# Substitutions in an antibody Fv against Clostridium ferredoxin

The target, ferredoxin from Clostridium: MKSSIKVINLNNKKVISNIRSALANKNGIIACEIKATQGTIDVIYDEHYIKEEEILDTIENLGYSTI

The starting Fv, numbered sequentially along its heavy (H:) and light (L:) chains: VH: QVQLVQSGAEVKKPGSSVKVSCKASGGAIRNLLIGWVRQAPGQGLEWVGSVFPVFGLINYARKFQGRVTITADKSSNIAYMELTSLRFEDTAVYYCARFFPIALGADPLDMQLAIDVWGQGTTVTVSS VL: QSALTQPPSASGSPGQSVTISCTGTYNDDLSDKYVSWYQQHAGKVPKLMIFEDDYRPSGVPDRFSGSKSGNTASLTVSGLQAEDEADYYCSSSPKNQLGVVFGGGTKLTVL

Structure prediction before any mutation:
Amino acid sequence: MKSSIKVINLNNKKVISNIRSALANKNGIIACEIKATQGTIDVIYDEHYIKEEEILDTIENLGYSTI
Amino acid sequence: QVQLVQSGAEVKKPGSSVKVSCKASGGAIRNLLIGWVRQAPGQGLEWVGSVFPVFGLINYARKFQGRVTITADKSSNIAYMELTSLRFEDTAVYYCARFFPIALGADPLDMQLAIDVWGQGTTVTVSS
Amino acid sequence: QSALTQPPSASGSPGQSVTISCTGTYNDDLSDKYVSWYQQHAGKVPKLMIFEDDYRPSGVPDRFSGSKSGNTASLTVSGLQAEDEADYYCSSSPKNQLGVVFGGGTKLTVL
Repeated sequence: MKSSIKVINLNNKKVISNIRSALANKNGIIACEIKATQGTIDVIYDEHYIKEEEILDTIENLGYSTI
Repeated sequence: QVQLVQSGAEVKKPGSSVKVSCKASGGAIRNLLIGWVRQAPGQGLEWVGSVFPVFGLINYARKFQGRVTITADKSSNIAYMELTSLRFEDTAVYYCARFFPIALGADPLDMQLAIDVWGQGTTVTVSS
Repeated sequence: QSALTQPPSASGSPGQSVTISCTGTYNDDLSDKYVSWYQQHAGKVPKLMIFEDDYRPSGVPDRFSGSKSGNTASLTVSGLQAEDEADYYCSSSPKNQLGVVFGGGTKLTVL
């Protein structure tokens, strides 16, 4: 599965690094591209191990808003 | 958290083969791009080959083509690298590592990669 | 065979800044590719210090910074400390390989 997630204020390098690290540590995440200029995170994941809701929750639990 | 633990050191004779194991934890190996990187004594880092099981992809550096076989066993969560026809210059530390795709191309072979998890390394010594 | 060229050595005194270059063998080798940097202390496994040209993984000090202009990437270590003495490797992902290529490495000495 592939999801494109809009994240508010995705322009801080520490924010980006925290999100990538958190997603890379989740079982089922295959790839993560952060497009800071577009404010989006493109994620490839195995829906047998993780659902989009958990991906959104991971970002939001770090304190960042998704659209 | 993904962790990679490798099999122990090996001493081999020229012409023989070695098979190094890499056990993954904290993630299903099906979803991991596992790459192999070696480092000869006093030398730099050198990519050997990679496996990406979810896409059914395997590729080897041209230098090793024909001598290396890389596999992943989904049931045991172990990746393997087998190198045959060993030479003295194959003496090196062999790392398995998670190559994490950070830029998506139109084709999985065009993904750009960062290596964010390394195994502890396996020393392979080729001597007579 | 490395497709990326690094100086074999670099040095600086504590508190100074040092820049290590990484240049593609062919023009434009790096212009459309992300570059990563790895630190390796003697006898240790490599550690990712910079990815996507200029992003630091969590836990890497902000005195490490990366940049890229055209076919040359750079790693800058400011406020140099003794523990920065290590080998540093750049890398990129050539098309159609599912892999990486490394520079030859730079030995950074802290005087």

All structures and binding effects described here were computed, not measured.

## Step 1. H:phenylalanine 99 to leucine

This substitution in CDR-H3 was disfavored by the calculation. Neither side chain made steady contact with the target, so the interface offered no explanation. The ring may have supported the loop from within.

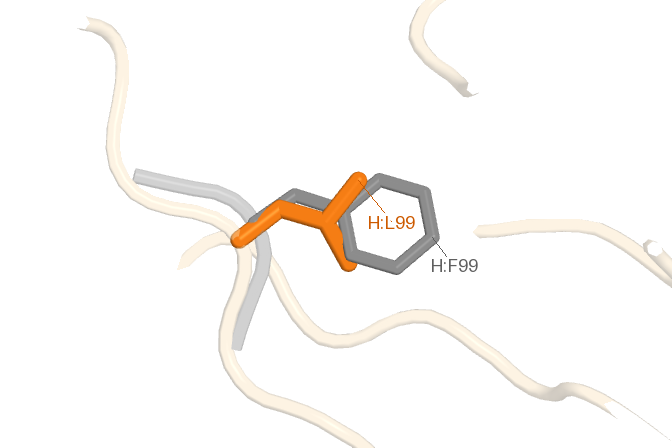
H:phenylalanine 99 to leucine, with the old side chain gray and the new one orange; target residues, blue in these close-ups, are too distant to appear. These views use one predicted model apiece and draw its polar contacts as dashes; some don't hold up in repeat predictions, and the text doesn't count them.

## Step 2. H:glutamine 112 to glutamate

The calculation was indifferent to this added charge in CDR-H3. Neither residue engaged the target steadily, and although H:Leu104 gained a contact with target Asp42, the parent sequence (the best design so far) was retained.

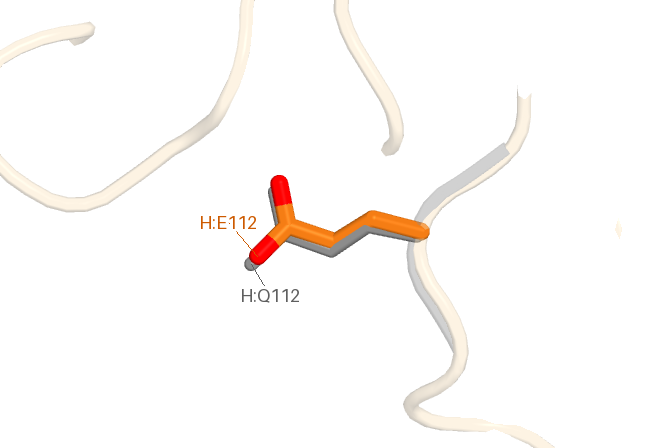
H:glutamine 112 to glutamate, with no target residue near enough to draw.

## Step 3. L:tyrosine 55 to phenylalanine

Removing this CDR-L2 hydroxyl was neither favored nor disfavored, and tyrosine stayed. Both rings lay against Lys13 and Ile16 of a target helix, with phenylalanine also reaching Ser17. The hydroxyl apparently contributed little here.

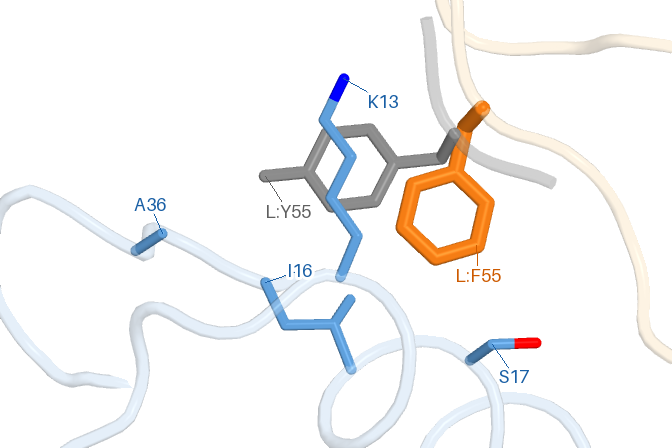
L:tyrosine 55 to phenylalanine beside target Lys13, Ile16, Ser17 and Ala36.

## Step 4. H:phenylalanine 100 to tryptophan

The larger ring was disfavored by the calculation. Like phenylalanine, it extended from CDR-H3 onto a nonpolar target patch of Ala24, Ile29, Ala31 and Cys32. However, target Arg20 lost contact with H:Ile102 and met L:Tyr55 instead, suggesting that the extra bulk disturbed its surroundings.

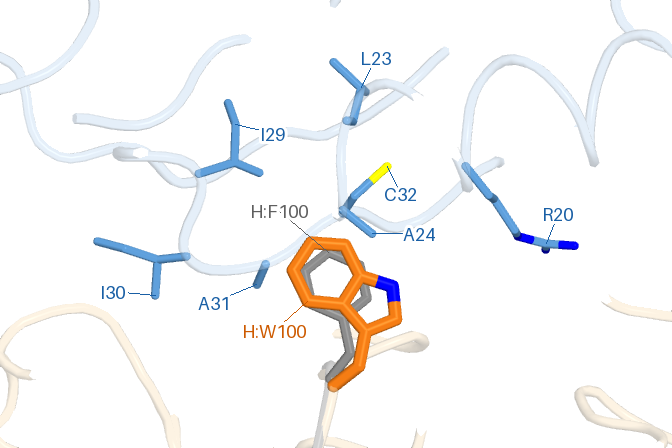
H:phenylalanine 100 to tryptophan among target residues including Arg20, Ala24, Ile29, Ala31 and Cys32.

## Step 5. H:asparagine 31 to tyrosine

The calculation strongly disfavored this CDR-H1 substitution. Tyrosine preserved asparagine's contact with target Ile30 and its hydrogen bond to Asp46, and also reached Gly28 and Tyr49. But H:Ala28 lost target Tyr49, and the salt bridge between H:Arg30 and target Asp46 broke. The ring seemed to gain its contacts at its neighbors' expense.

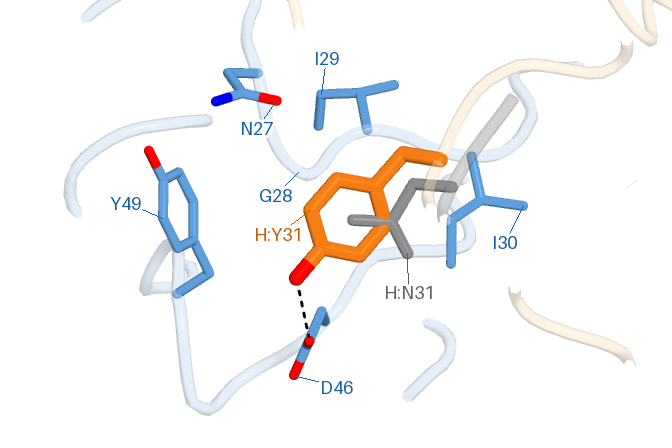
H:asparagine 31 to tyrosine near target Gly28, Ile30, Asp46 and Tyr49.

## Step 6. H:phenylalanine 100 to leucine

Leucine was disfavored by the calculation. It retained target Ala24 but no longer reached Ile29, Ala31 or Cys32. Taken with the tryptophan result, this suggested that the patch required a particular size and shape as well as nonpolar character.

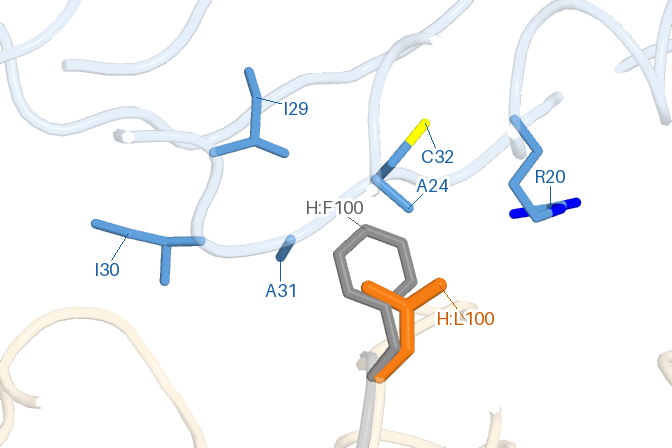
H:phenylalanine 100 to leucine facing target Ala24, Ile29, Ala31 and Cys32.

## Step 7. H:methionine 111 to tryptophan

This CDR-H3 substitution was favored by the calculation and entered the parent sequence. Methionine had only grazed target Ile44, whereas tryptophan rested on both Ile44 and Ala31, and H:Leu104 also gained Ala31. The broad, rigid indole probably covered nonpolar strand surface that methionine had left underused.

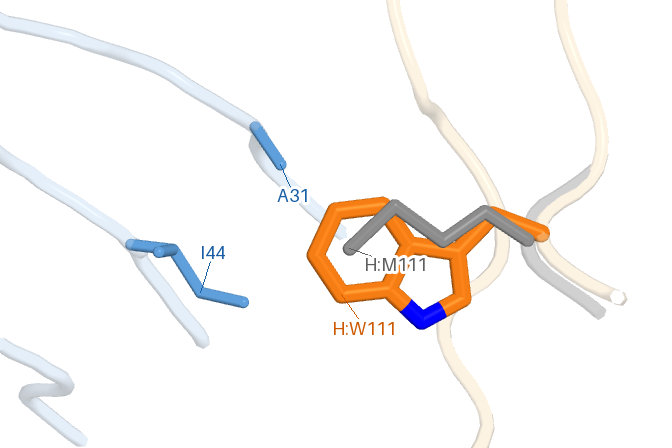
H:methionine 111 to tryptophan at target Ala31 and Ile44.

## Step 8. H:tryptophan 111 to alanine

The calculation disfavored this truncation, so tryptophan remained. Alanine's methyl group reached neither target Ala31 nor Ile44, supporting the inference that the position rewarded nonpolar coverage.

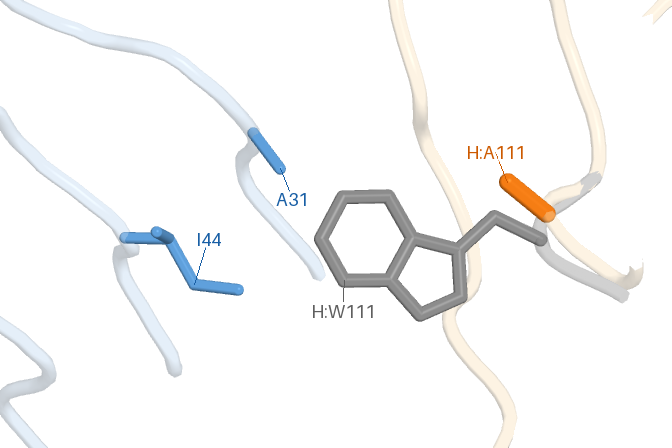
H:tryptophan 111 to alanine opposite target Ala31 and Ile44.

## Step 9. L:aspartate 54 to serine

This CDR-L2 substitution was neutral in the calculation and was not adopted. A salt bridge to target Lys13 gave way to a glancing contact. Ion pairs near solvent often yield little, because pairing competes with the hydration of both charges.

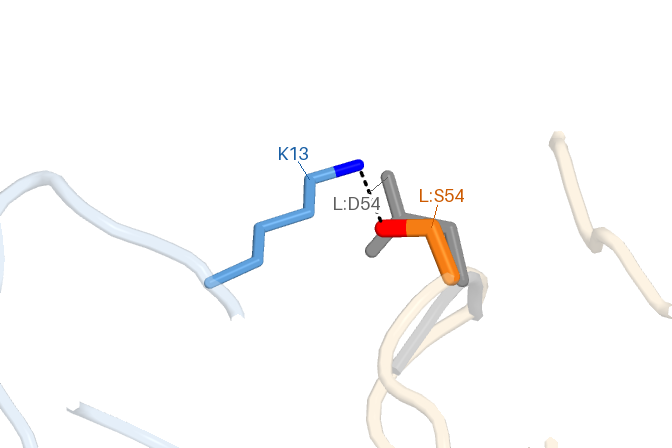
L:aspartate 54 to serine beside target Lys13.

## Step 10. H:glycine 26 to serine, H:phenylalanine 100 to proline and H:leucine 104 to isoleucine

Together, these were disfavored by the calculation. H:Ser26 in CDR-H1 lost glycine's faint contact with target Asn27, and H:Pro100 lost the whole nonpolar patch. H:Ile104 in CDR-H3 kept leucine's contacts with target Ala31, Glu33 and Ile44, including the backbone hydrogen bond to Glu33, and added Cys32. The missing ring was a plausible cause, though this step did not isolate it.

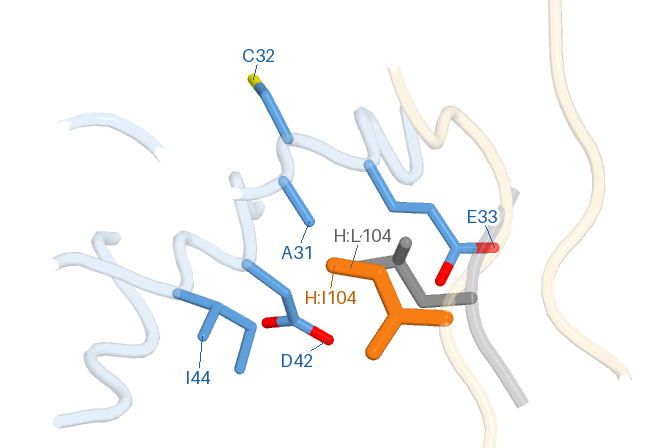
H:leucine 104 to isoleucine against target Ala31, Cys32, Glu33, Asp42 and Ile44.

## Step 11. H:phenylalanine 52 to isoleucine, H:arginine 98 to aspartate and H:phenylalanine 100 to tyrosine

This combination was strongly disfavored by the calculation. In the parent sequence, H:Phe52 of CDR-H2 lay on target Ile30, H:Arg98 of CDR-H3 hydrogen-bonded to the backbone of target Ala24, and H:Phe100 covered its patch. The variant could not be placed reliably on the target, so neither its contacts nor the responsible substitution could be identified.

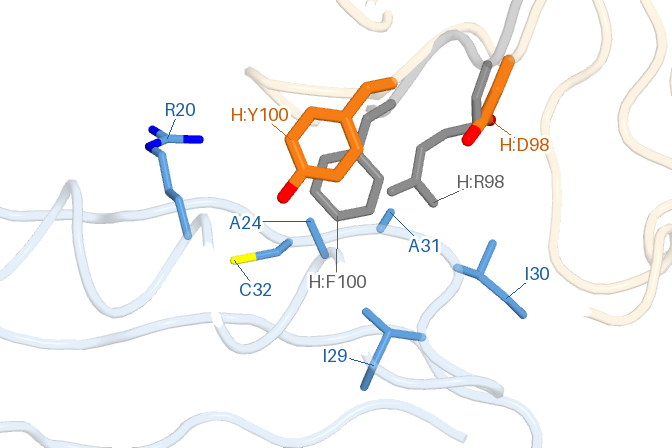
H:phenylalanine 100 to tyrosine and H:arginine 98 to aspartate, with target residues including Arg20, Ala24 and Ile29.

## Step 12. H:glycine 26 to asparagine, H:aspartate 116 to glutamate and L:aspartate 54 to tyrosine

The calculation showed no clear preference, and the parent sequence stood. H:Asn26 lost the slight contact with target Asn27, H:Glu116 in CDR-H3 skimmed target Ala24 as aspartate had, and L:Tyr54 gave up the salt bridge to target Lys13. H:Arg98 gained a hydrogen bond to the backbone of target Ile29. These effects were either small or offsetting.

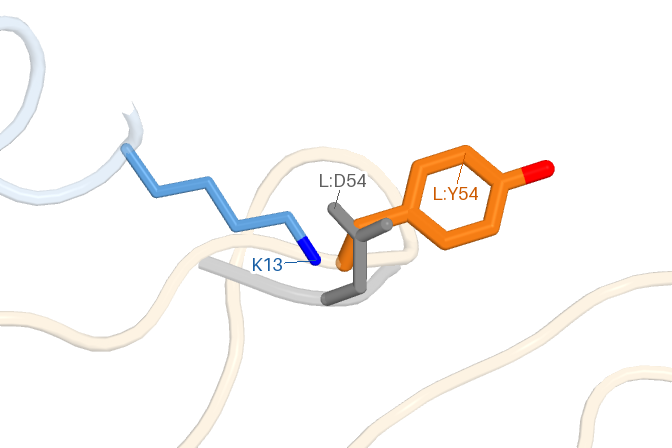
L:aspartate 54 to tyrosine beside target Lys13.

## Step 13. H:alanine 103 to glycine, L:aspartate 29 to valine and L:aspartate 54 to serine

Neither favored nor disfavored, this set was not carried forward. H:Gly103 in CDR-H3 brushed target Glu33 just as alanine had, and CDR-L1 position 29 made no steady contact as either residue. L:Ser54 again lacked the bridge to target Lys13, while L:Ser58 gained a hydrogen bond to target Asn18.

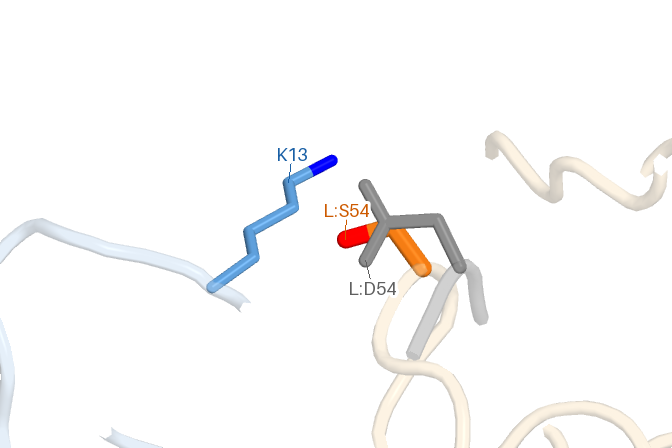
L:aspartate 54 to serine near target Lys13.

## Step 14. H:tryptophan 111 to serine, L:phenylalanine 51 to alanine and L:tyrosine 55 to tryptophan

The calculation disfavored this group. H:Ser111 lost target Ala31 and Ile44, and L:Ala51 in the framework lost target Arg20. L:Trp55 shifted from target Lys13 and Ile16 to Ser17 and Arg20, and the L:Ser58 backbone gained a hydrogen bond to target Ser17. The result agreed with step 8, although the light-chain substitutions could also have contributed.

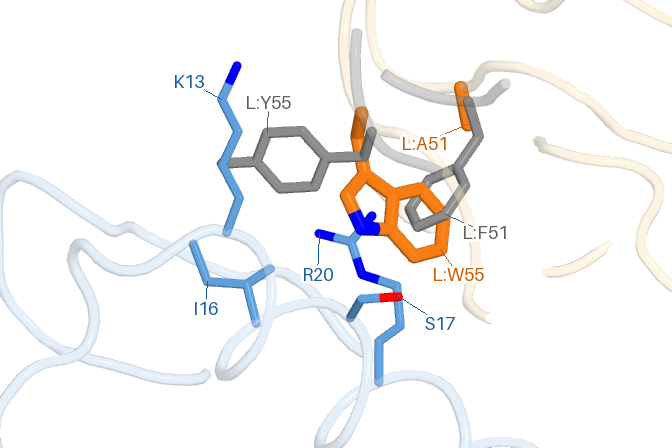
L:tyrosine 55 to tryptophan and L:phenylalanine 51 to alanine along target Lys13, Ile16, Ser17 and Arg20.

## Step 15. H:glycine 27 to alanine, H:asparagine 31 to leucine and L:glutamate 52 to tyrosine

The combination was favored by the calculation and became the parent sequence. H:Ala27 in CDR-H1, like glycine, only grazed target Asn27. H:Leu31 gave up the hydrogen bond to target Asp46 but fitted against Gly28, Ile30, Asp46 and Tyr49. Unlike tyrosine in step 5, it left the H:Ala28 and H:Arg30 contacts intact, perhaps because it was smaller.

In CDR-L2, L:Tyr52 exchanged glutamate's salt bridge with target Arg20 for packing and a hydrogen bond with target Glu33. Arg20 paired with H:Asp116 instead, while coming close to the like charge of H:Arg98 and losing H:Ile102. H:Val54 also lost target Ile30. No single substitution could be credited with the net gain.

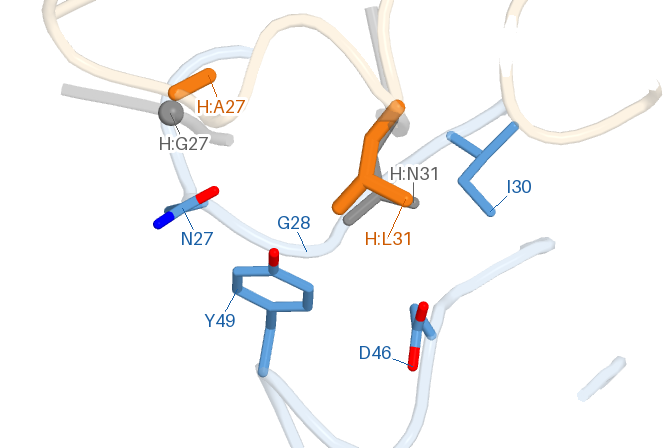
H:asparagine 31 to leucine and H:glycine 27 to alanine near target Asn27, Gly28, Ile30, Asp46 and Tyr49.

## Step 16. H:leucine 104 to isoleucine

The calculation was indifferent between the isomers, and leucine stayed. Both contacted target Ala31, Glu33, Asp42 and Ile44 and made the backbone hydrogen bond to Glu33. Isoleucine added Cys32, and H:Arg98 no longer lay close to target Arg20, without evident benefit. This made isoleucine an unlikely culprit in step 10.

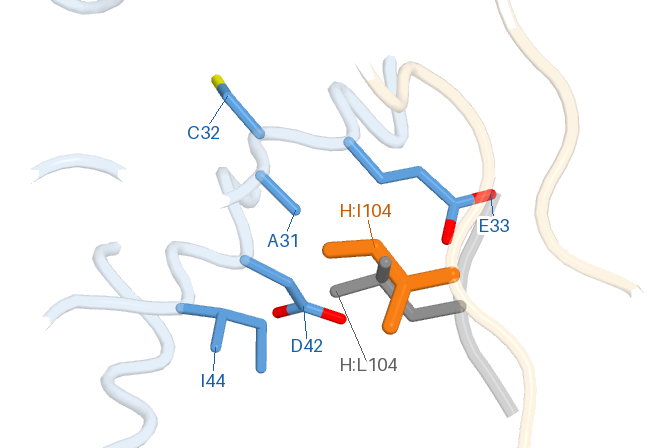
H:leucine 104 to isoleucine beside target Ala31, Cys32, Glu33, Asp42 and Ile44.

## The resulting design

The best design came from step 15 and carried H:Ala27, H:Leu31, H:Trp111 and L:Tyr52. The calculation strongly favored it over the starting Fv and modelled its interface with confidence.

Its sequence: VH: QVQLVQSGAEVKKPGSSVKVSCKASGAAIRLLLIGWVRQAPGQGLEWVGSVFPVFGLINYARKFQGRVTITADKSSNIAYMELTSLRFEDTAVYYCARFFPIALGADPLDWQLAIDVWGQGTTVTVSS VL: QSALTQPPSASGSPGQSVTISCTGTYNDDLSDKYVSWYQQHAGKVPKLMIFYDDYRPSGVPDRFSGSKSGNTASLTVSGLQAEDEADYYCSSSPKNQLGVVFGGGTKLTVL

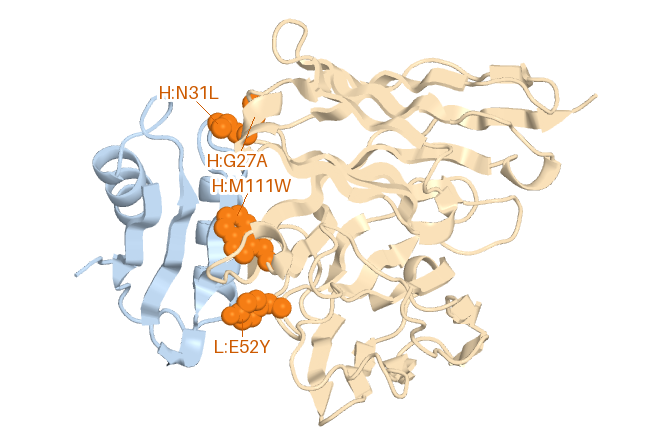
The final complex, with the target pale blue, the binder pale orange and side chains that differ from the start as orange spheres.

## What the predictions favored

The predictions favored well-fitted nonpolar coverage by CDR-H3: phenylalanine at H:100 on target Ala24, Ile29, Ala31 and Cys32, tryptophan at H:111 on Ala31 and Ile44, and either leucine or isoleucine at H:104. Backbone hydrogen bonds from H:Pro101 and H:Leu104 to target Cys32 and Glu33 accompanied this packing.

Around that core, the preferred design placed H:Leu31 and H:Phe52 on target Ile30 and L:Tyr52 on target Glu33, and paired H:Arg30 and H:Asp116 with target Asp46 and Arg20. These residues were not tested individually. The bridge from L:Asp54 to target Lys13 appeared dispensable.

The calculations argued against a larger or smaller residue at H:100, small residues at H:111, tyrosine at H:31 and leucine in place of H:Phe99. Added bulk was favored where nonpolar target surface lay open, and disfavored where it appeared to displace existing contacts.